A glutamate juts from a helix of the target, a GGDEF domain-containing protein from Actinomycetota, into the path of a nanobody's binding loops. The structures and outcomes described here are a computer's predictions, and none is a laboratory measurement.

Target sequence: MNSSNFSHDGIHDTFTNLAAPNYFYEELNRLIARYERSRTQFRILNIAFIDIKSGHKSEILEMAALLRSVLRGEDLAARLGEYEFGLLINGSEYESLAQRIEENWFNSVGAKVRLSFKYGEPEDGKSALLLLNKMDE

Starting nanobody: QVQLQESGGGLVQSGGSLRLSCAASRNISDLFSVGWYRQAPGNQRELVASITSAGITKYVDSVKGRFTISRDIAENTVYLQMNSLNPEDTAVYYCKGLKLTGKEDYDYWGKGTQVTVSS

In silico complex, binder last:
């Protein structure tokens, strides 16, 4: 499900105050352009709730709070859909961050809402759309 | 740094109630979660209840419906209301705060408060 059933101002999601989809994709495009010029590394992390029925507003807010707490100022967290979150991480190391997110999520929310993680990295000549589509493989 | 101070423990008869308090030295909004753990003699410390910054609560099965965790941000305090106590609830109860940062996670533990439930 895309972000069609929540409100935002094109910059921030109004429910979580994470970045909105437009802002996320603009920043991703900037990072891709910078990678093409200088090989400055970044990583893409997509986090989604799986086996979701409806609701879970508290869990959505919990994920937003978790991401806000563990990300550095140069990193970006966005809400990309009702149960989908995107991260843009400066640098090439993302595994320890992903592990911290999953461990703290499990310890707080437990088995109530399970997470799916998908990872991406920049490649020469690939657009934001192509990088994101490759992450689904 | 966060310092946590538990209070409200004591001796209570079976079926009774106690309310534990965990006062934080700093703004509890800086903590991702606060939880109550307990340790009976000879056992490992176990989670009893926790509350996250978004208000999500978690309880071990043996206390569901009897214990309630809550927080008061203005007072920098987390509470554990314990009702319908039984002797199996006898333990030292510890408050734990979890702070997440961009680099690493930090656990802060209180010194504990004894709860004894007589039969």
């Amino acid at each position: 499900m895309n972000s069609s059933n929540f409100s935002h101002d094109g910059i921030h999601d109004t429910f979580t105050n994470l970045a909105a989809p437009n802002y996320f994709y603009e920043e991703l495009n900037r990072l891709i352009a910078r990678y093409e010029r200088s090989r400055t590394q970044f990583r893409i992390l997509n986090i989604a709730f799986i086996d979701i029925k409806s609701g879970h507003k508290s869990e959505i807010l919990e994920m937003a709070a978790l991401l806000r707490s563990v990300l550095r100022g140069e990193d970006l967290a966005a809400r990309l859909g009702e149960y989908e979150f995107g991260l843009l991480i400066n640098g090439s190391e993302y595994e320890s961050l992903a592990q911290r997110i999953e461990e703290n999520w499990f310890n707080s929310v437990g088995a109530k809402v399970r997470l799916s993680f998908k990872y991406g990295e920049p490649e020469d000549g690939k657009s934001a759309l192509l990088l994101l589509n490759k992450m689904d493989e | 740094q966060v310092q946590l101070q538990e209070s409200g423990g004591g001796l209570v008869q079976s079926g009774g109630s106690l309310r534990l308090s965990c006062a934080a030295s700093r703004n509890i909004s800086d903590l991702f979660s606060v939880g109550w753990y307990r340790q009976a003699p000879g056992n490992q410390r176990e989670l009893v209840a926790s509350i996250t910054s978004a208000g999500i609560t978690k309880y071990v099965d043996s206390v569901k419906g009897r214990f309630t965790i809550s927080r008061d941000i203005a007072e920098n305090t987390v509470y554990l209301q314990m009702n319908s106590l039984n002797p199996e609830d006898t333990a030292v109860y510890y408050c734990k705060g979890l702070k997440l940062t961009g680099k690493e996670d930090y656990d802060y533990w209180g010194k504990g408060t004894q709860v004894t439930v007589s039969s």

Numbering runs sequentially along each chain, without an antibody numbering scheme. That glutamate is the target's E62, and the binder's CDR1 and CDR2 loops gather around it, while CDR3 lies by the target's V70 and R100. Each step makes substitutions in the baseline, the best design so far.

## Step 1: CDR2 and CDR3

Problem: Up, down or flat: how does I56->Y/L100->S/K103->E affect binding?

Solution: Far down, by prediction. Binder I56 rests against target S58, E59 and E62, binder L100 against target S69, V70 and N104, and binder K103 only grazes target R100. The variant cannot be placed reliably. Disturbing the hydrophobic packing is a plausible cause.

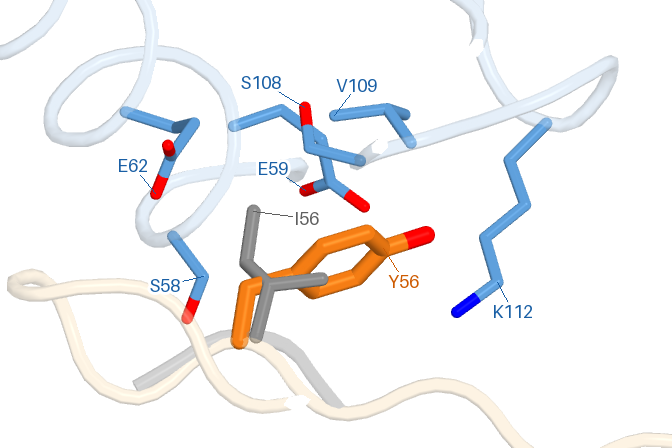
I56->Y overlaid on the baseline pose near target S58, E59 and E62, with the old side chain gray, the new orange and target residues blue. These views use one predicted model apiece and draw its polar contacts as dashes; the text counts only contacts that most of the models share.

## Step 2: Position 101

Problem: How does T101->V change affinity for the target?

Solution: It is predicted to lower it sharply, and no dependable pose emerges. Binder T101 hydrogen-bonds to target R100 through its backbone, which valine also has, so the contacts do not explain the loss.

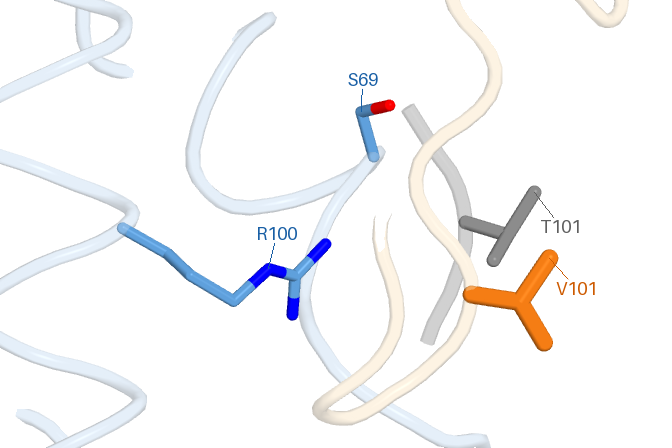
T101->V beside target S69 and R100.

## Step 3: Position 102

Problem: Does G102->P help or hurt binding?

Solution: It helps in the model and joins the baseline. The binder's glycine only brushes target S69, V70, R72 and R100. Proline settles against V70, L71 and R72, and its backbone hydrogen-bonds to R100. The ring probably supplies nonpolar surface while stiffening CDR3.

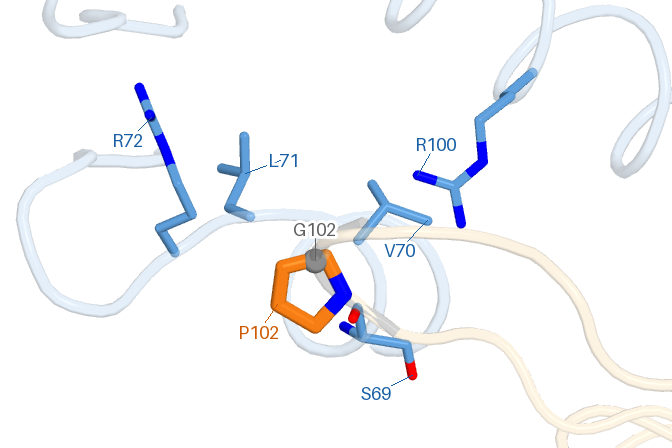
G102->P beside target V70, L71, R72 and R100.

## Step 4: Positions 55 and 104

Problem: Does G55->N/E104->T send binding up, down or leave it flat?

Solution: Predicted binding is roughly flat, so the baseline stands. Binder position 55 loses a faint touch on target E62, and binder 104 skims target R100 either way. Both seem peripheral.

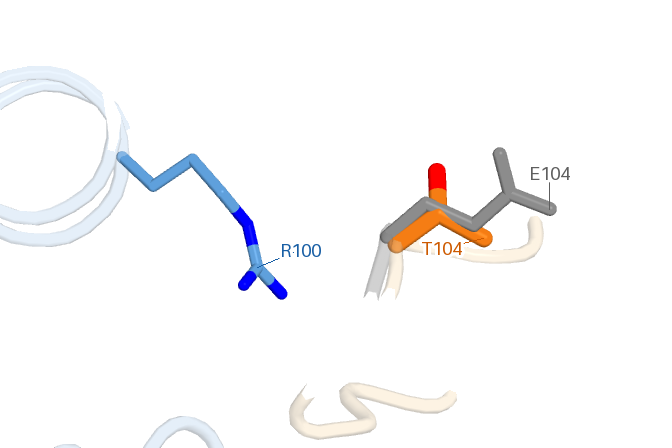
E104->T near target R100.

## Step 5: Positions 54 and 103

Problem: What does A54->T/K103->D do to affinity?

Solution: It is expected to raise it, and both substitutions are kept. Binder T54 retains alanine's packing on target L61 and E62, and hydrogen-bonds to E62 through its side chain where alanine uses the backbone. Binder D103 replaces a barely engaged lysine and forms a salt bridge with target R72. Either or both may account for the gain.

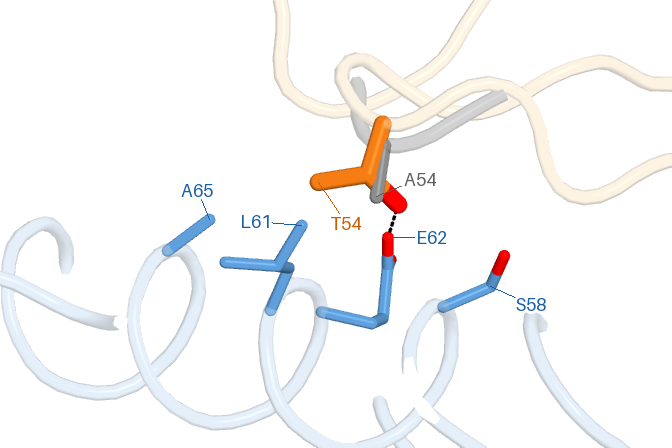
A54->T beside target L61 and E62.

## Step 6: CDR1 and CDR2

Problem: Say whether F32->L/T52->I/S53->W helps or hurts.

Solution: It hurts predicted binding badly, leaving the pose uncertain. In the baseline, binder F32 covers target E62 and L66, T52 hydrogen-bonds to E62, and S53 just reaches target A65. Isoleucine has no hydroxyl for that bond, leucine is smaller than phenylalanine, and tryptophan may crowd the helix.

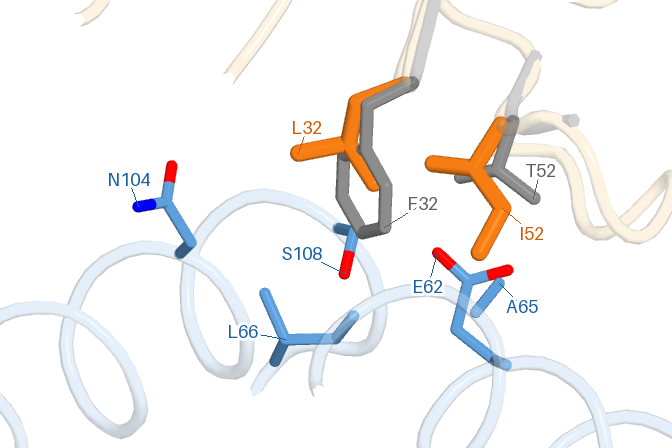
F32->L/T52->I overlaid on the baseline pose near target E62, L66 and S108.

## Step 7: Positions 101 and 104

Problem: Up, down or flat for T101->L/E104->Y?

Solution: Down, the model says. Binder L101 keeps the backbone hydrogen bond to target R100, and binder Y104 adds its own, so the contacts offer no explanation. As in step 2, losing threonine's hydroxyl might affect the loop's shape.

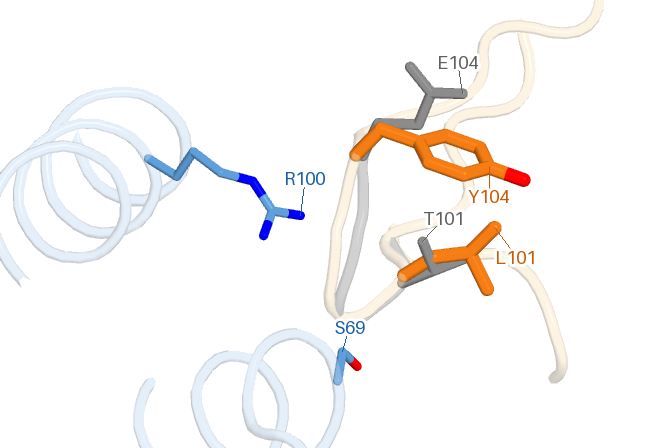
T101->L/E104->Y beside target S69 and R100.

## Step 8: Positions 56 and 105

Problem: How does I56->D/D105->F change affinity?

Solution: Computed affinity falls steeply, with no trustworthy placement. Aspartate at binder 56 would bring negative charge up to target E59 and E62. Phenylalanine at binder 105 cannot reproduce D105's salt bridge to target R100 or its hydrogen bond to target N104.

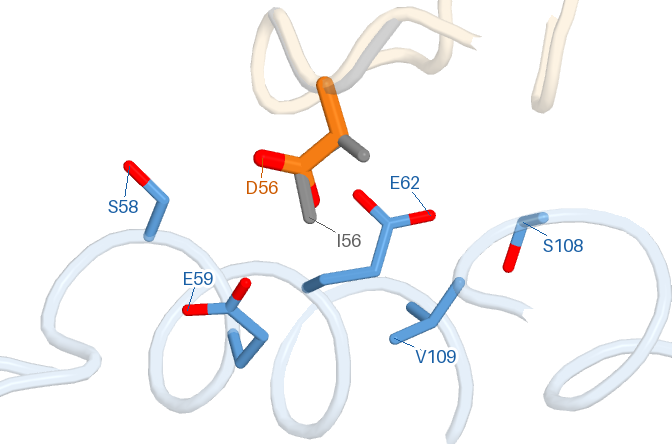
I56->D overlaid on the baseline pose near target S58, E59 and E62.

## Step 9: Positions 58 and 105

Problem: Is K58->S/D105->E a help or a hindrance?

Solution: A hindrance to predicted binding. Binder E105 preserves aspartate's links to target R100 and N104, while serine at binder 58 loses lysine's light contact with target F106, N107 and S108. That lost reach or glutamate's extra length could be responsible.

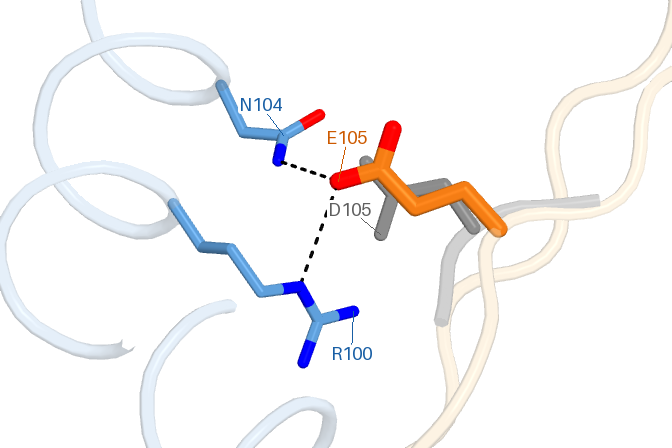
D105->E beside target R100 and N104.

## Step 10: Positions 58, 100 and 105

Problem: Which way does K58->R/L100->A/D105->Y move binding?

Solution: Far down in the prediction, which finds no convincing pose. Binder 58 stays positive, but alanine shortens the side chain lying on target S69 and V70, and tyrosine removes the charge paired with target R100. Those CDR3 substitutions are the likelier culprits.

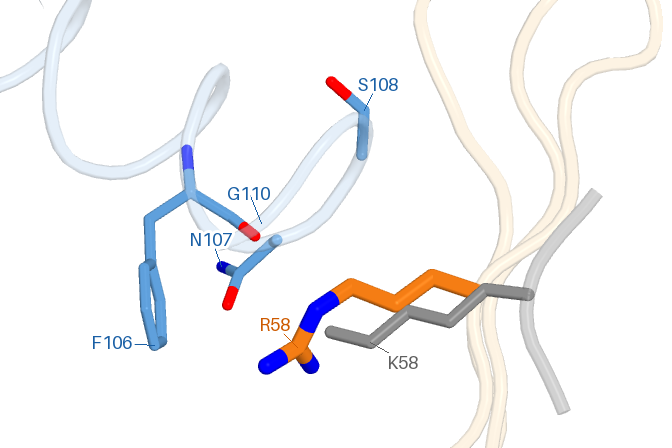
K58->R near target F106, N107, S108 and G110.

## Step 11: Positions 52 and 56

Problem: What happens to affinity with T52->Y/I56->L?

Solution: It is predicted to drop a long way. Binder Y52 still leans on target E62 but loses threonine's hydrogen bond and its contact with target S108. Binder L56 only skims target S58 and E62, where isoleucine sits snugly. Shape appears to matter alongside chemistry.

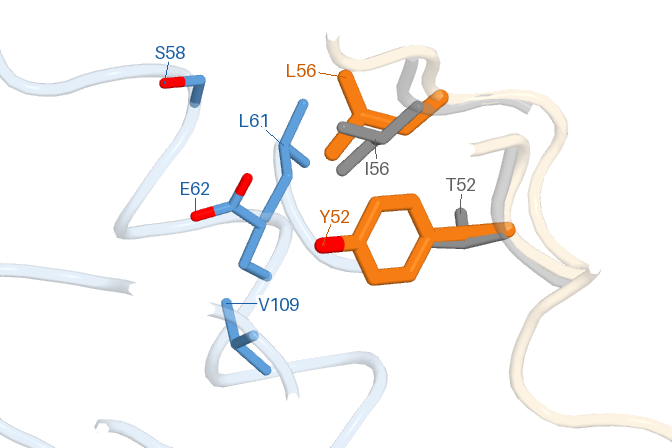
T52->Y/I56->L near target S58, E62 and V109, with the old binder overlaid on the new pose.

## Step 12: Positions 32 and 58

Problem: Does F32->H/K58->Y hurt or help?

Solution: It hurts modelled binding greatly. Binder H32 stays on target L66 and gains a hydrogen bond to E62, but the pose shifts, binder T52 leaves target S108, and binder Y58 finds no lasting partner. A new hydrogen bond need not improve an interface.

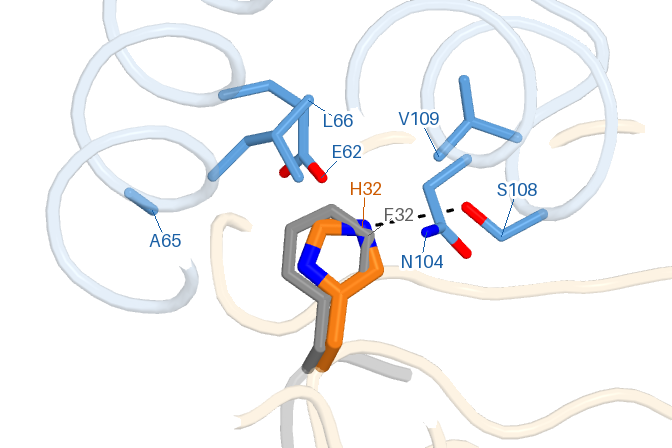
F32->H beside target E62 and L66.

## Step 13: CDR1 and CDR3

Problem: Up, down or flat with F32->T/D103->L/D105->P?

Solution: Predicted binding goes far down, and the pose is unresolved. The binder gives up its ring against target L66 and the aspartates paired with target R72 and R100, probably weakening both ends of the interface.

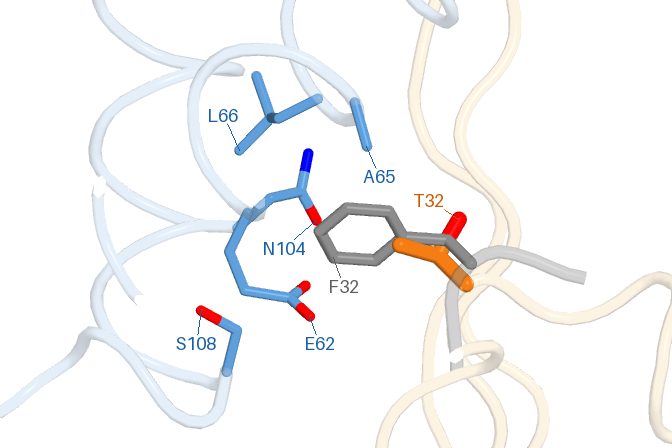
F32->T overlaid on the baseline pose near target E62 and L66.

## Step 14: Positions 56, 58 and 104

Problem: How does I56->M/K58->R/E104->G alter affinity?

Solution: It raises predicted affinity, and all three enter the baseline. Binder M56 lies on target E59 and E62. Binder R58 goes beyond lysine's light touch, hydrogen-bonding to the backbone of target N107 and resting on G110. Binder G104 remains marginal.

Binder F32 also trades target E62 for A65 and V109, while binder T52 and T54 lose packing on target S108 and L61 respectively. Arginine's reach and methionine's flexibility may both contribute, though neither is tested alone.

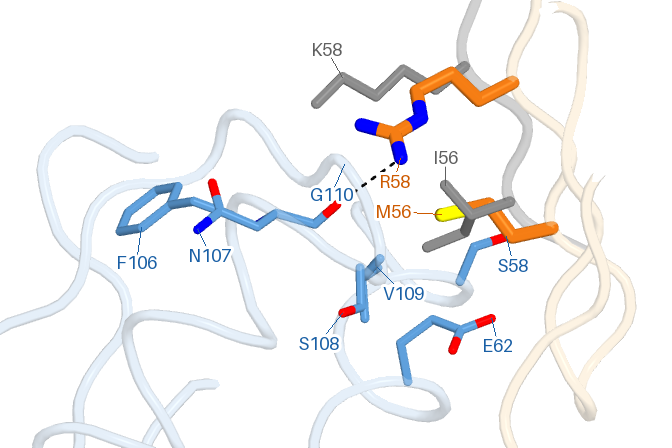
I56->M/K58->R beside target E62, N107 and G110.

## Step 15: Positions 32 and 105

Problem: Say whether F32->T/D105->R hurts or helps.

Solution: The predicted harm is large. Binder T32 abandons target A65, L66 and V109, merely brushing S69. Binder R105 loses the links to target R100 and N104 and only grazes S108, plausibly repelled by R100. Binder L100 also slips off target S69.

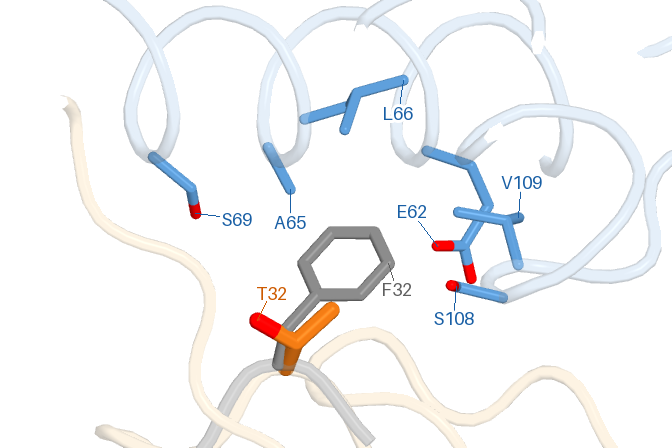
F32->T near target A65, L66, S69 and V109.

## Step 16: Positions 54, 102 and 105

Problem: Does T54->Y/P102->M/D105->T take binding up, down or nowhere?

Solution: Far down, as computed. Binder Y54 spreads over target L61, E62 and A65. Binder M102 keeps proline's partners, reaches target L97, and makes backbone hydrogen bonds to V70 and R100. However, binder T105 scarcely meets target R100 or N104, and binder F32 leaves target A65 and V109. The added contacts apparently cannot offset the lost salt bridge and ring packing.

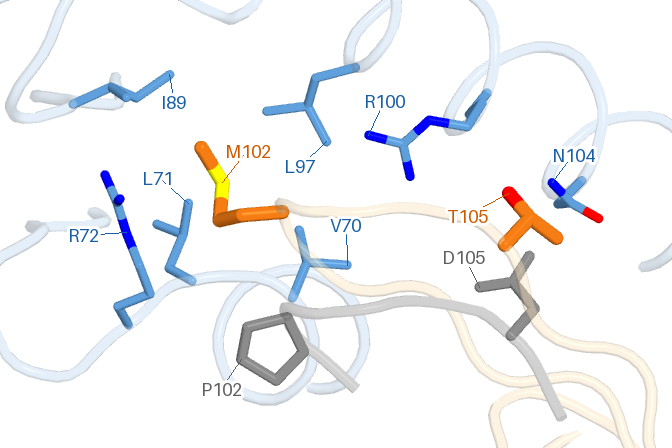
P102->M/D105->T beside target V70, L97, R100 and N104.

## Step 17: Positions 33 and 53

Problem: How does S33->V/S53->V change affinity?

Solution: Expected affinity rises, and both are kept. Neither binder serine holds a lasting target contact, whereas V33 sits against target S108 and V53 lightly meets E62 and A65. Binder T52 and M56 gain target V109, though M56 leaves E59, and binder R58 adds a hydrogen bond to the backbone of target S108. The valines may help seat the neighbouring residues.

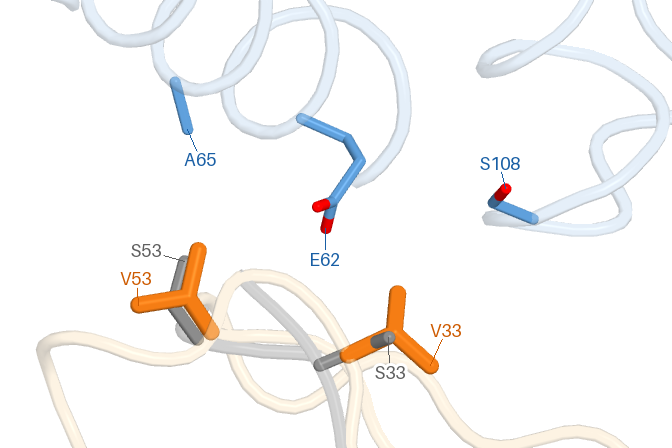
S33->V/S53->V near target E62, A65 and S108.

## What the target wants

The best design carries S33->V/S53->V/A54->T/I56->M/K58->R/G102->P/K103->D/E104->G. It has a confidently modelled interface and is predicted to bind far better than the start.

Final nanobody: QVQLQESGGGLVQSGGSLRLSCAASRNISDLFVVGWYRQAPGNQRELVASITVTGMTRYVDSVKGRFTISRDIAENTVYLQMNSLNPEDTAVYYCKGLKLTPDGDYDYWGKGTQVTVSS

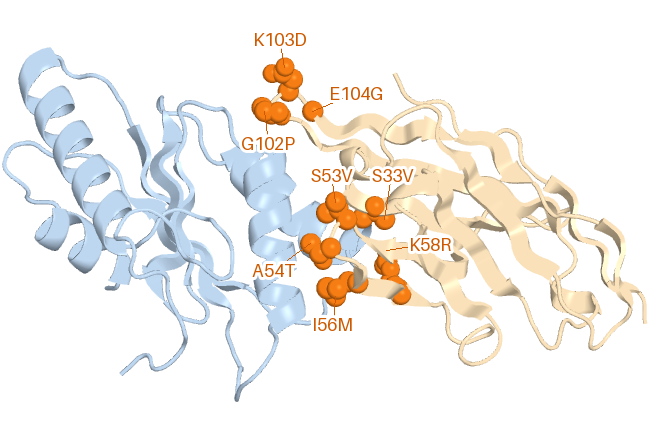
The whole final complex, with the target pale blue, the binder pale orange and side chains that differ from the start as orange spheres.

Around target E62, the predictions favor small hydrogen-bonding side chains, binder T52 and T54, flanked by nonpolar ones: F32 on target A65, L66 and V109, M56 on target S58, E62 and V109, and valines at binder 33 and 53. Binder R58 supplies a long hydrogen-bond donor for the backbone of target N107 and S108.

In CDR3, they favor binder L100 and P102 around target V70, threonine at binder 101, and aspartates at binder 103 and 105 facing target R72 and R100. Only the proline's benefit is shown in isolation.

The predictions argue against replacing binder T101 with a nonpolar residue, shrinking F32 or L100, enlarging T52, placing an acid at 56, or removing the negative charge at 105. Most of these warnings come from combined substitutions, so each individual cost remains uncertain.